Substitutions in a minibinder designed against Escherichia coli acyl carrier protein

The most distinctive residue of the site was the serine through which Escherichia coli acyl carrier protein holds its phosphopantetheine arm. It began a helix on which exposed hydrophobic side chains lay among acidic ones. All structures and binding outcomes described here were computed, and none was measured in an experiment.

Target sequence: STIEERVKKIIGEQLGVKQEEVTNNASFVEDLGADSLDTVELVMALEEEFDTEIPDEEAEKITTVQAAIDYINGHQA

Starting binder, 73 residues: SVEARKRAIIAESKRLQRPVIDDHRRIFAPKLEAAAGDSELILAILPEYRRELSPALAPIVEEMRRQLREVEQ

Here is the predicted structure of the unmutated complex.
């Protein structure tokens, strides 16, 4: 599956939402029901899936589905 | 199947991670609630949460990765 599909699957699983709700422009907190701790845990789950490390400065910017996709696409090893 | 074994390994890792995450949430959720409306304080708390949680989960994640590598062989 694509990077986008893998990222969206992780987001849905971490936040307990259906894939159809995981739209590219959705905000984790404002649209998908995440609290602030959920966003940290989501970043860690992405690091685990893609075997990468996301610096704190970059993790702070990962607030939407598209931001997560863009980060992973730009930092593939 | 290889895919079913991989899914089982990941599921077991997530199961083991859950109580560690819950323990850390118990500490940090009150801090965030007390910081409601103070965005600078909230932004300082989140890296602290990550710094505490990441090493606590690391042994579980490392074991999961070891098991996944074995399935590929």
């Amino acid at each position: 599956s694509t990077i986008e599909e893998r990222v969206k699957k992780i987001i849905g699983e971490q936040l307990g939402v259906k894939q159809e709700e995981v739209t590219n422009n959705a905000s984790f907190v404002e649209d998908l029901g995440a609290d602030s701790l959920d966003t940290v845990e989501l970043v860690m789950a992405l690091e685990e899936e893609f075997d990468t490390e996301i610096p704190d400065e970059e993790a702070e910017k990962i607030t939407t589905v598209q931001a997560a996709i863009d980060y992973i696409n730009g930092h593939q090893a | 199947s290889v895919e079913a074994r991989k899914r089982a390994i990941i599921a077991e890792s997530k199961r083991l991670q859950r109580p560690v995450i819950d323990d850390h949430r118990r500490i940090f959720a009150p801090k965030l609630e007390a910081a409601a409306g103070d965005s600078e304080l909230i932004l300082a708390i989140l890296p602290e949460y990550r710094r505490e949680l990441s090493p606590a989960l690391a042994p579980i994640v490392e074991e999961m990765r070891r098991q996944l590598r074995e399935v590929e062989q």

The binder met the target with two helices. From helix 1, R25 formed salt bridges with target D35, D38 and E41, while F28 and L32 covered target L37. From helix 2, L46 lay against the target's serine, S36, and Y49, R50 and L53 ran along target L37, V40 and M44. Each round altered the best design so far, called the parent.

Round 1 changed Q to M at position 17, A to G at position 36 and S to A at position 54, and predicted binding was reduced. Binder Q17, in helix 1, had made a hydrogen bond to target E48 that methionine could not replace, and binder K14 switched its salt bridge from target E48 to E13. The other substitutions, in the loop and helix 2, involved little target contact. Weaker engagement of E48 was a plausible cause, though it was not isolated.

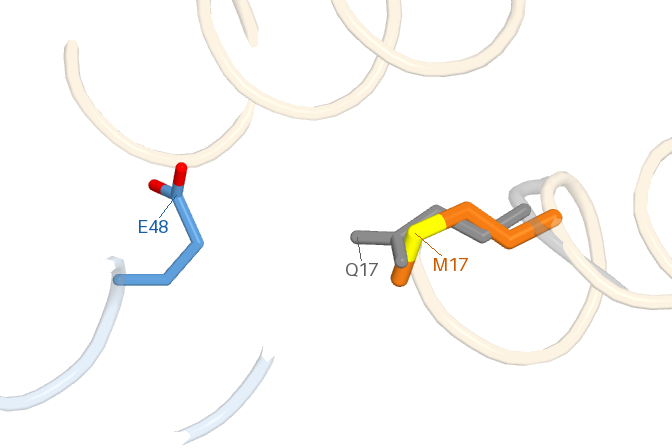
Q to M at binder position 17 near target E48, with the old side chain gray, the new one orange and target residues blue. Dashes in these pictures mark polar contacts in a single prediction; only those that persist from model to model count as bonds in the text.

In round 2, I to R at position 42 reduced predicted binding. This helix 2 residue had no stable target contact as isoleucine and only grazed target S36 as arginine, while binder I21 lost its packing against target E41. The added positive charge found no acidic partner, but the contacts did not clearly explain the loss.

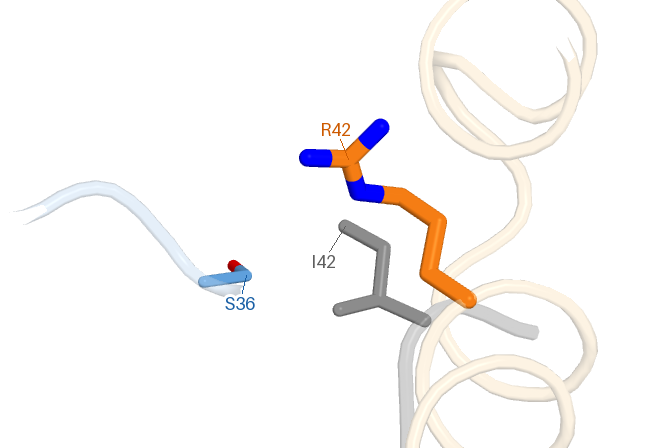
I to R at binder position 42, with target S36.

Round 3 combined P to R at position 47, R to K at position 50 and V to I at position 61, and predicted binding improved. All lay in helix 2. Where proline had scarcely reached target D56, R47 packed against it and formed salt bridges with target D56 and E60. K50 kept the contacts with target V40, M44 and E47 but gave up those with D56 and the I54 backbone, and I61 rested on target E48 as valine had. The new charge pairing, or the removal of a helical proline, may have driven the gain. This design became the parent.

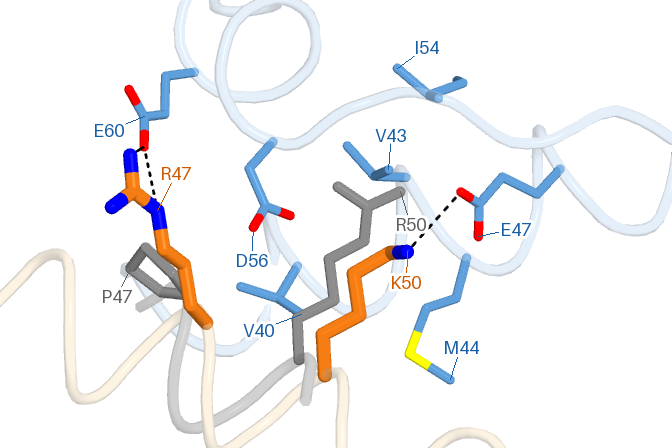
R to K at binder position 50 and P to R at position 47, with target V40, M44, E47, D56 and E60.

Round 4 introduced R to H at position 25, Y to I at position 49 and R to H at position 65, which greatly reduced predicted binding. Binder H25 hydrogen-bonded to target E41 but lacked the arginine's salt bridges. Binder I49 retained target L37 while losing V40 and E41, and H65 only brushed target E48 and D51. The shorter side chains probably left the acidic cluster and the neighbouring hydrophobic surface poorly matched.

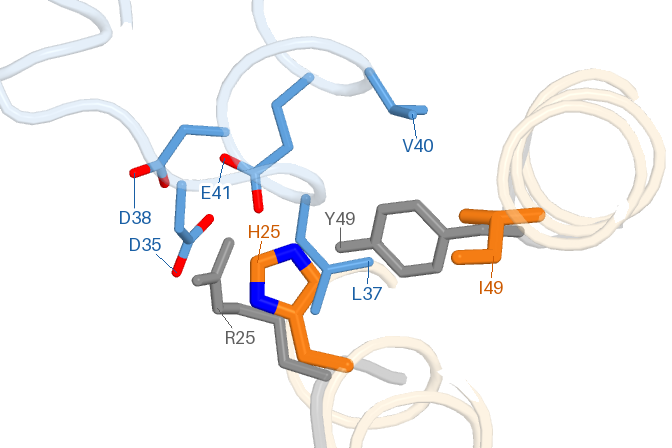
R to H at binder position 25 and Y to I at position 49, with target D35, L37, D38, V40 and E41.

With R to M at position 25, Y to H at position 49 and M to I at position 64 in round 5, predicted binding fell sharply. The binder could not be placed reliably, so its new contacts were unknown. The parent's R25 and Y49 had both held target L37 and E41, and replacing them together may have removed a shared anchor.

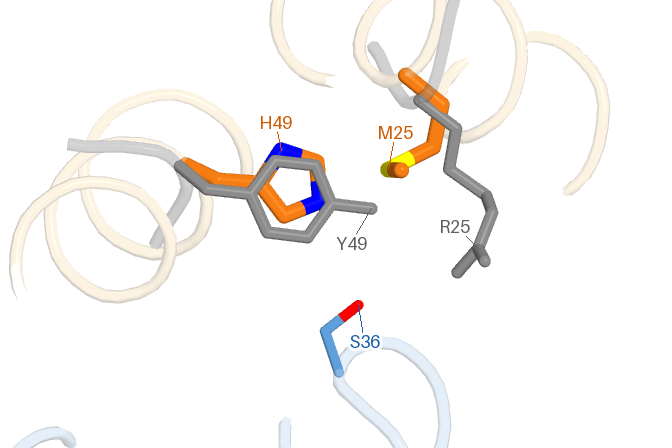
R to M at binder position 25 and Y to H at position 49 near target S36, with the old binder overlaid on the new pose.

Round 6 made L to V at position 32, L to S at position 46 and Y to I at position 49, and predicted binding was reduced. The binder shifted, with V32 meeting target D35 in place of L37. Binder S46 hydrogen-bonded to target T39 and the S36 backbone but no longer covered V40. Target E41 lost both its hydrogen bond from the tyrosine and its salt bridge with binder R25. The new polar contacts apparently did not compensate.

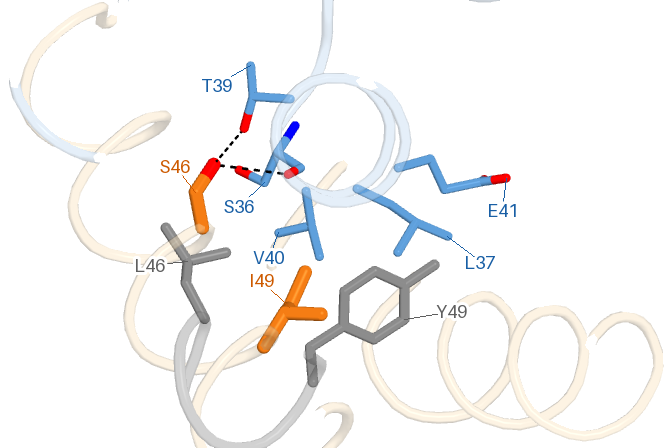
Y to I at binder position 49 and L to S at position 46, with target S36, L37, T39, V40 and E41.

In round 7, L to K at position 43, L to F at position 46 and S to I at position 54 caused a large reduction in predicted binding. Binder K43 formed a salt bridge with target E60, while binder R47 lost its own. F46 extended the leucine's packing to target L37, and binder I54 settled against target M44. Competition for E60 or crowding by larger side chains was possible, but these contacts did not account for so large a loss.

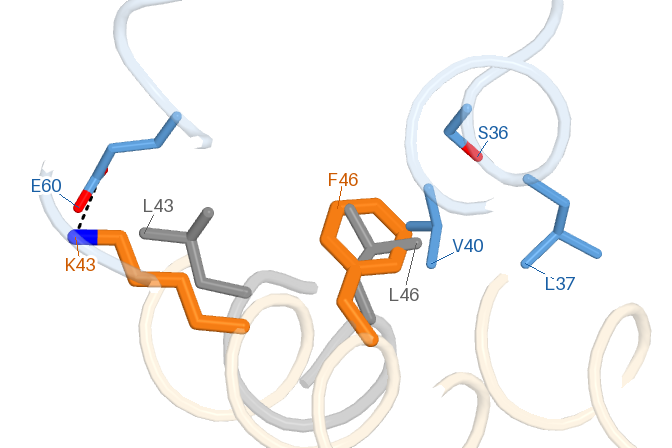
L to F at binder position 46 and L to K at position 43, with target S36, L37, V40 and E60.

Round 8 changed only Y to A at position 49, and predicted binding was reduced. The tyrosine had spanned target L37, V40 and E41 and hydrogen-bonded to E41, whereas alanine hardly reached L37. This single substitution suggested that a broad ring with a polar tip suited the boundary between hydrophobic and acidic surface.

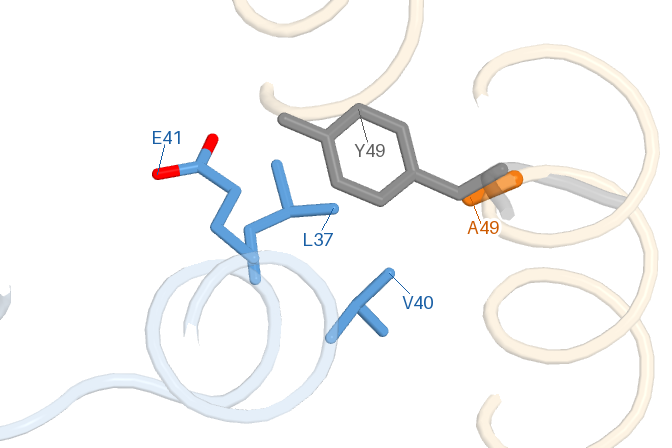
Y to A at binder position 49, with target L37, V40 and E41.

Round 9 brought L to T at position 46, Y to E at position 49 and S to V at position 54, leaving predicted binding much reduced. No dependable model of the complex emerged. The parent's L46 and Y49 had covered target V40, so lost packing was a likely factor, as was repulsion between the new glutamate and target E41.

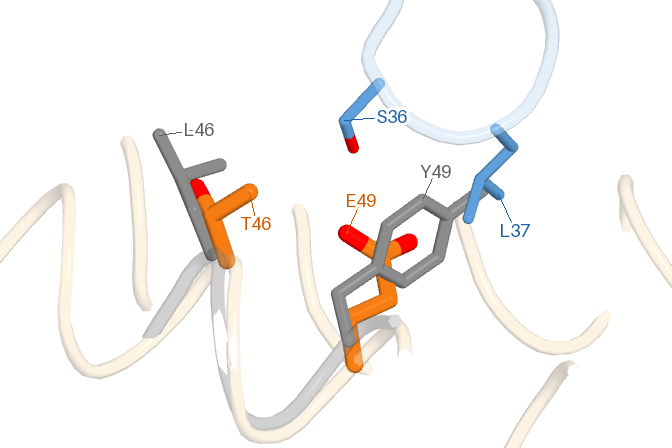
Y to E at binder position 49 and L to T at position 46 near target S36 and L37, with the old binder overlaid on the new pose.

After R to H at position 47, I to V at position 61 and R to H at position 65 in round 10, predicted binding was essentially unchanged. Binder H47 stayed against target D56 and hydrogen-bonded to E60, without the former salt bridges. V61 still packed against target E48, and H65 kept a hydrogen bond to that residue's backbone but lost the salt bridge to target D51. The parent was retained.

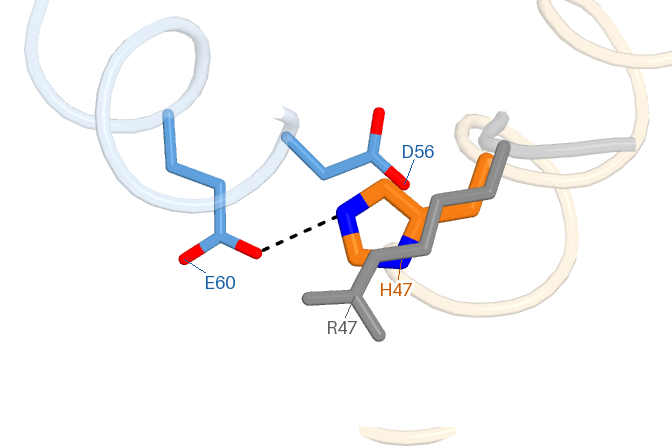
R to H at binder position 47, with target D56 and E60.

In round 11, R to H at position 65 alone improved predicted binding. This helix 2 residue exchanged a salt bridge with target D51 and a hydrogen bond to the E48 backbone for packing and hydrogen bonding against E48. The compact ring may have fitted this edge of the site better. The result also implied that the accompanying substitutions had cancelled the benefit in round 10 and caused the loss in round 4. H65 was carried forward.

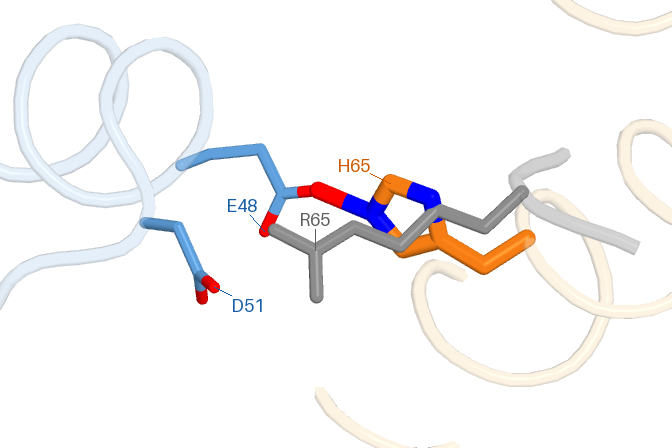
R to H at binder position 65, with target E48 and D51.

Round 12 made L to Y at position 32, Y to V at position 49 and H to R at position 65, and predicted binding dropped steeply. The binder's placement was too uncertain to assign contacts. The parent's L32 and Y49 had both lain against target L37, so enlarging one and shrinking the other may have spoiled that fit, while R65 reversed a favorable substitution.

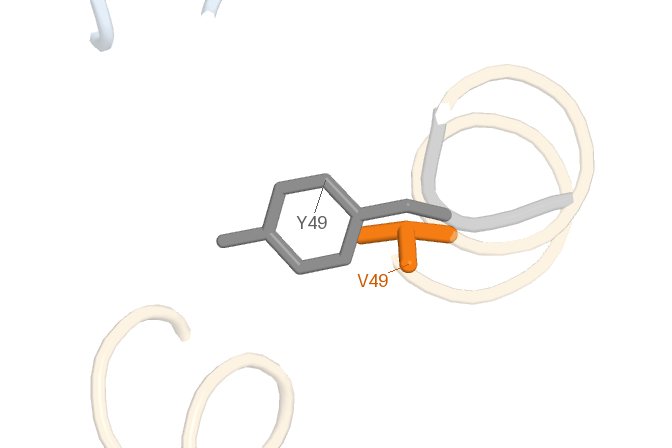
Y to V at binder position 49, with the old binder overlaid on the new pose and no target residue near enough to draw.

In round 13, Q to R at position 17, A to E at position 29 and M to K at position 64 slightly improved predicted binding. Positions 17 and 64 had made little or no contact in the parent, but R17 and K64 now formed salt bridges to target E48 from separate helices, although binder H65 lost its hydrogen bond there. Binder E29 brought a negative charge close to target D35, which may have limited the gain. All three substitutions passed into the new parent.

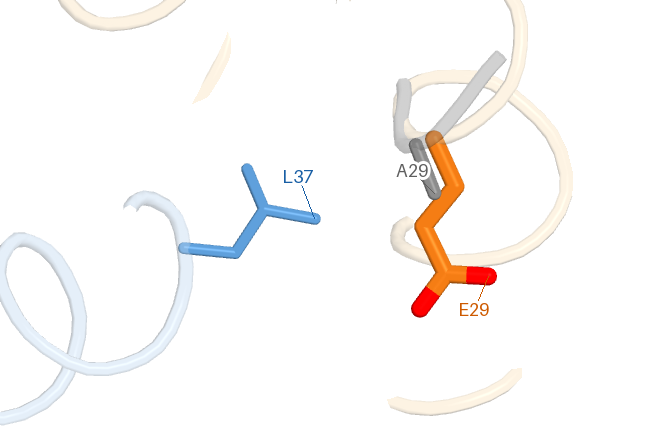
A to E at binder position 29, with target L37.

Round 14 changed R to H at position 25, E to F at position 29 and L to M at position 46, with no appreciable effect on predicted binding. Binder H25 replaced the salt bridges with hydrogen bonds to target D35 and E41. F29 packed against target D35 without the glutamate's like charge, and M46 covered target S36 and V40 as leucine had. Relief of repulsion may have balanced the lost charge pairing, and the parent was kept.

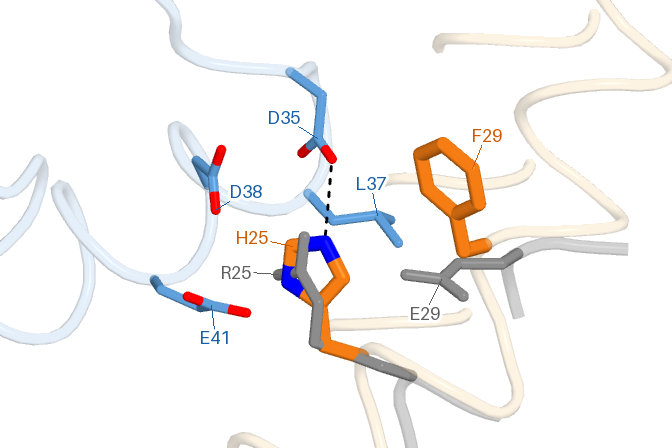
R to H at binder position 25 and E to F at position 29, with target D35, L37, D38 and E41.

The best design was therefore that of round 13, carrying R17, E29, R47, K50, I61, K64 and H65. Its interface was modelled with confidence, and its predicted binding was greatly improved over the start.

Final sequence: SVEARKRAIIAESKRLRRPVIDDHRRIFEPKLEAAAGDSELILAILREYKRELSPALAPIIEEKHRQLREVEQ

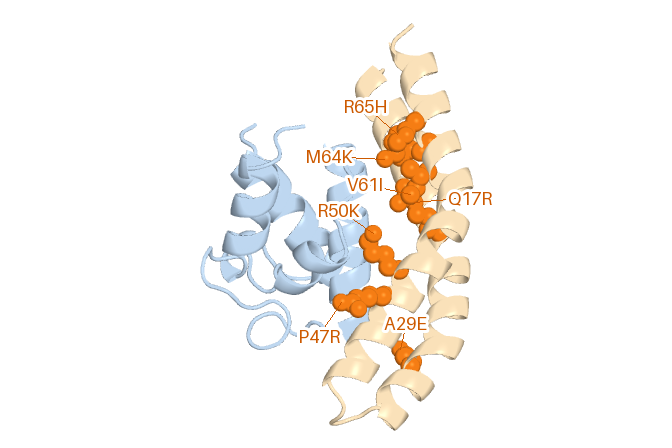
The final complex, with the target pale blue, the binder pale orange and side chains that differ from the start as orange spheres.

Overall, the predictions favored a binder that covered target L37, V40 and M44 and met the surrounding acids with well-placed basic side chains. At the centre they favored tyrosine at binder position 49, since every design that replaced it fared worse. Hydrophobic F28, L32, L46 and L53 completed the packing, with methionine tolerated at position 46 in one combination. Around this core, the favored design paired binder R25 with target D35, D38 and E41, binder R47 with target E60, binder K50 with target E47, and binder R17 and K64 with target E48, although none of these pairings was tested alone. Positive charge was not favored everywhere, as isoleucine outperformed arginine at position 42 and histidine did so at position 65. The predictions argued against smaller or acidic residues at position 49 and, less certainly, against small polar or aromatic residues at position 46 and against giving up R25 without a compensating change nearby.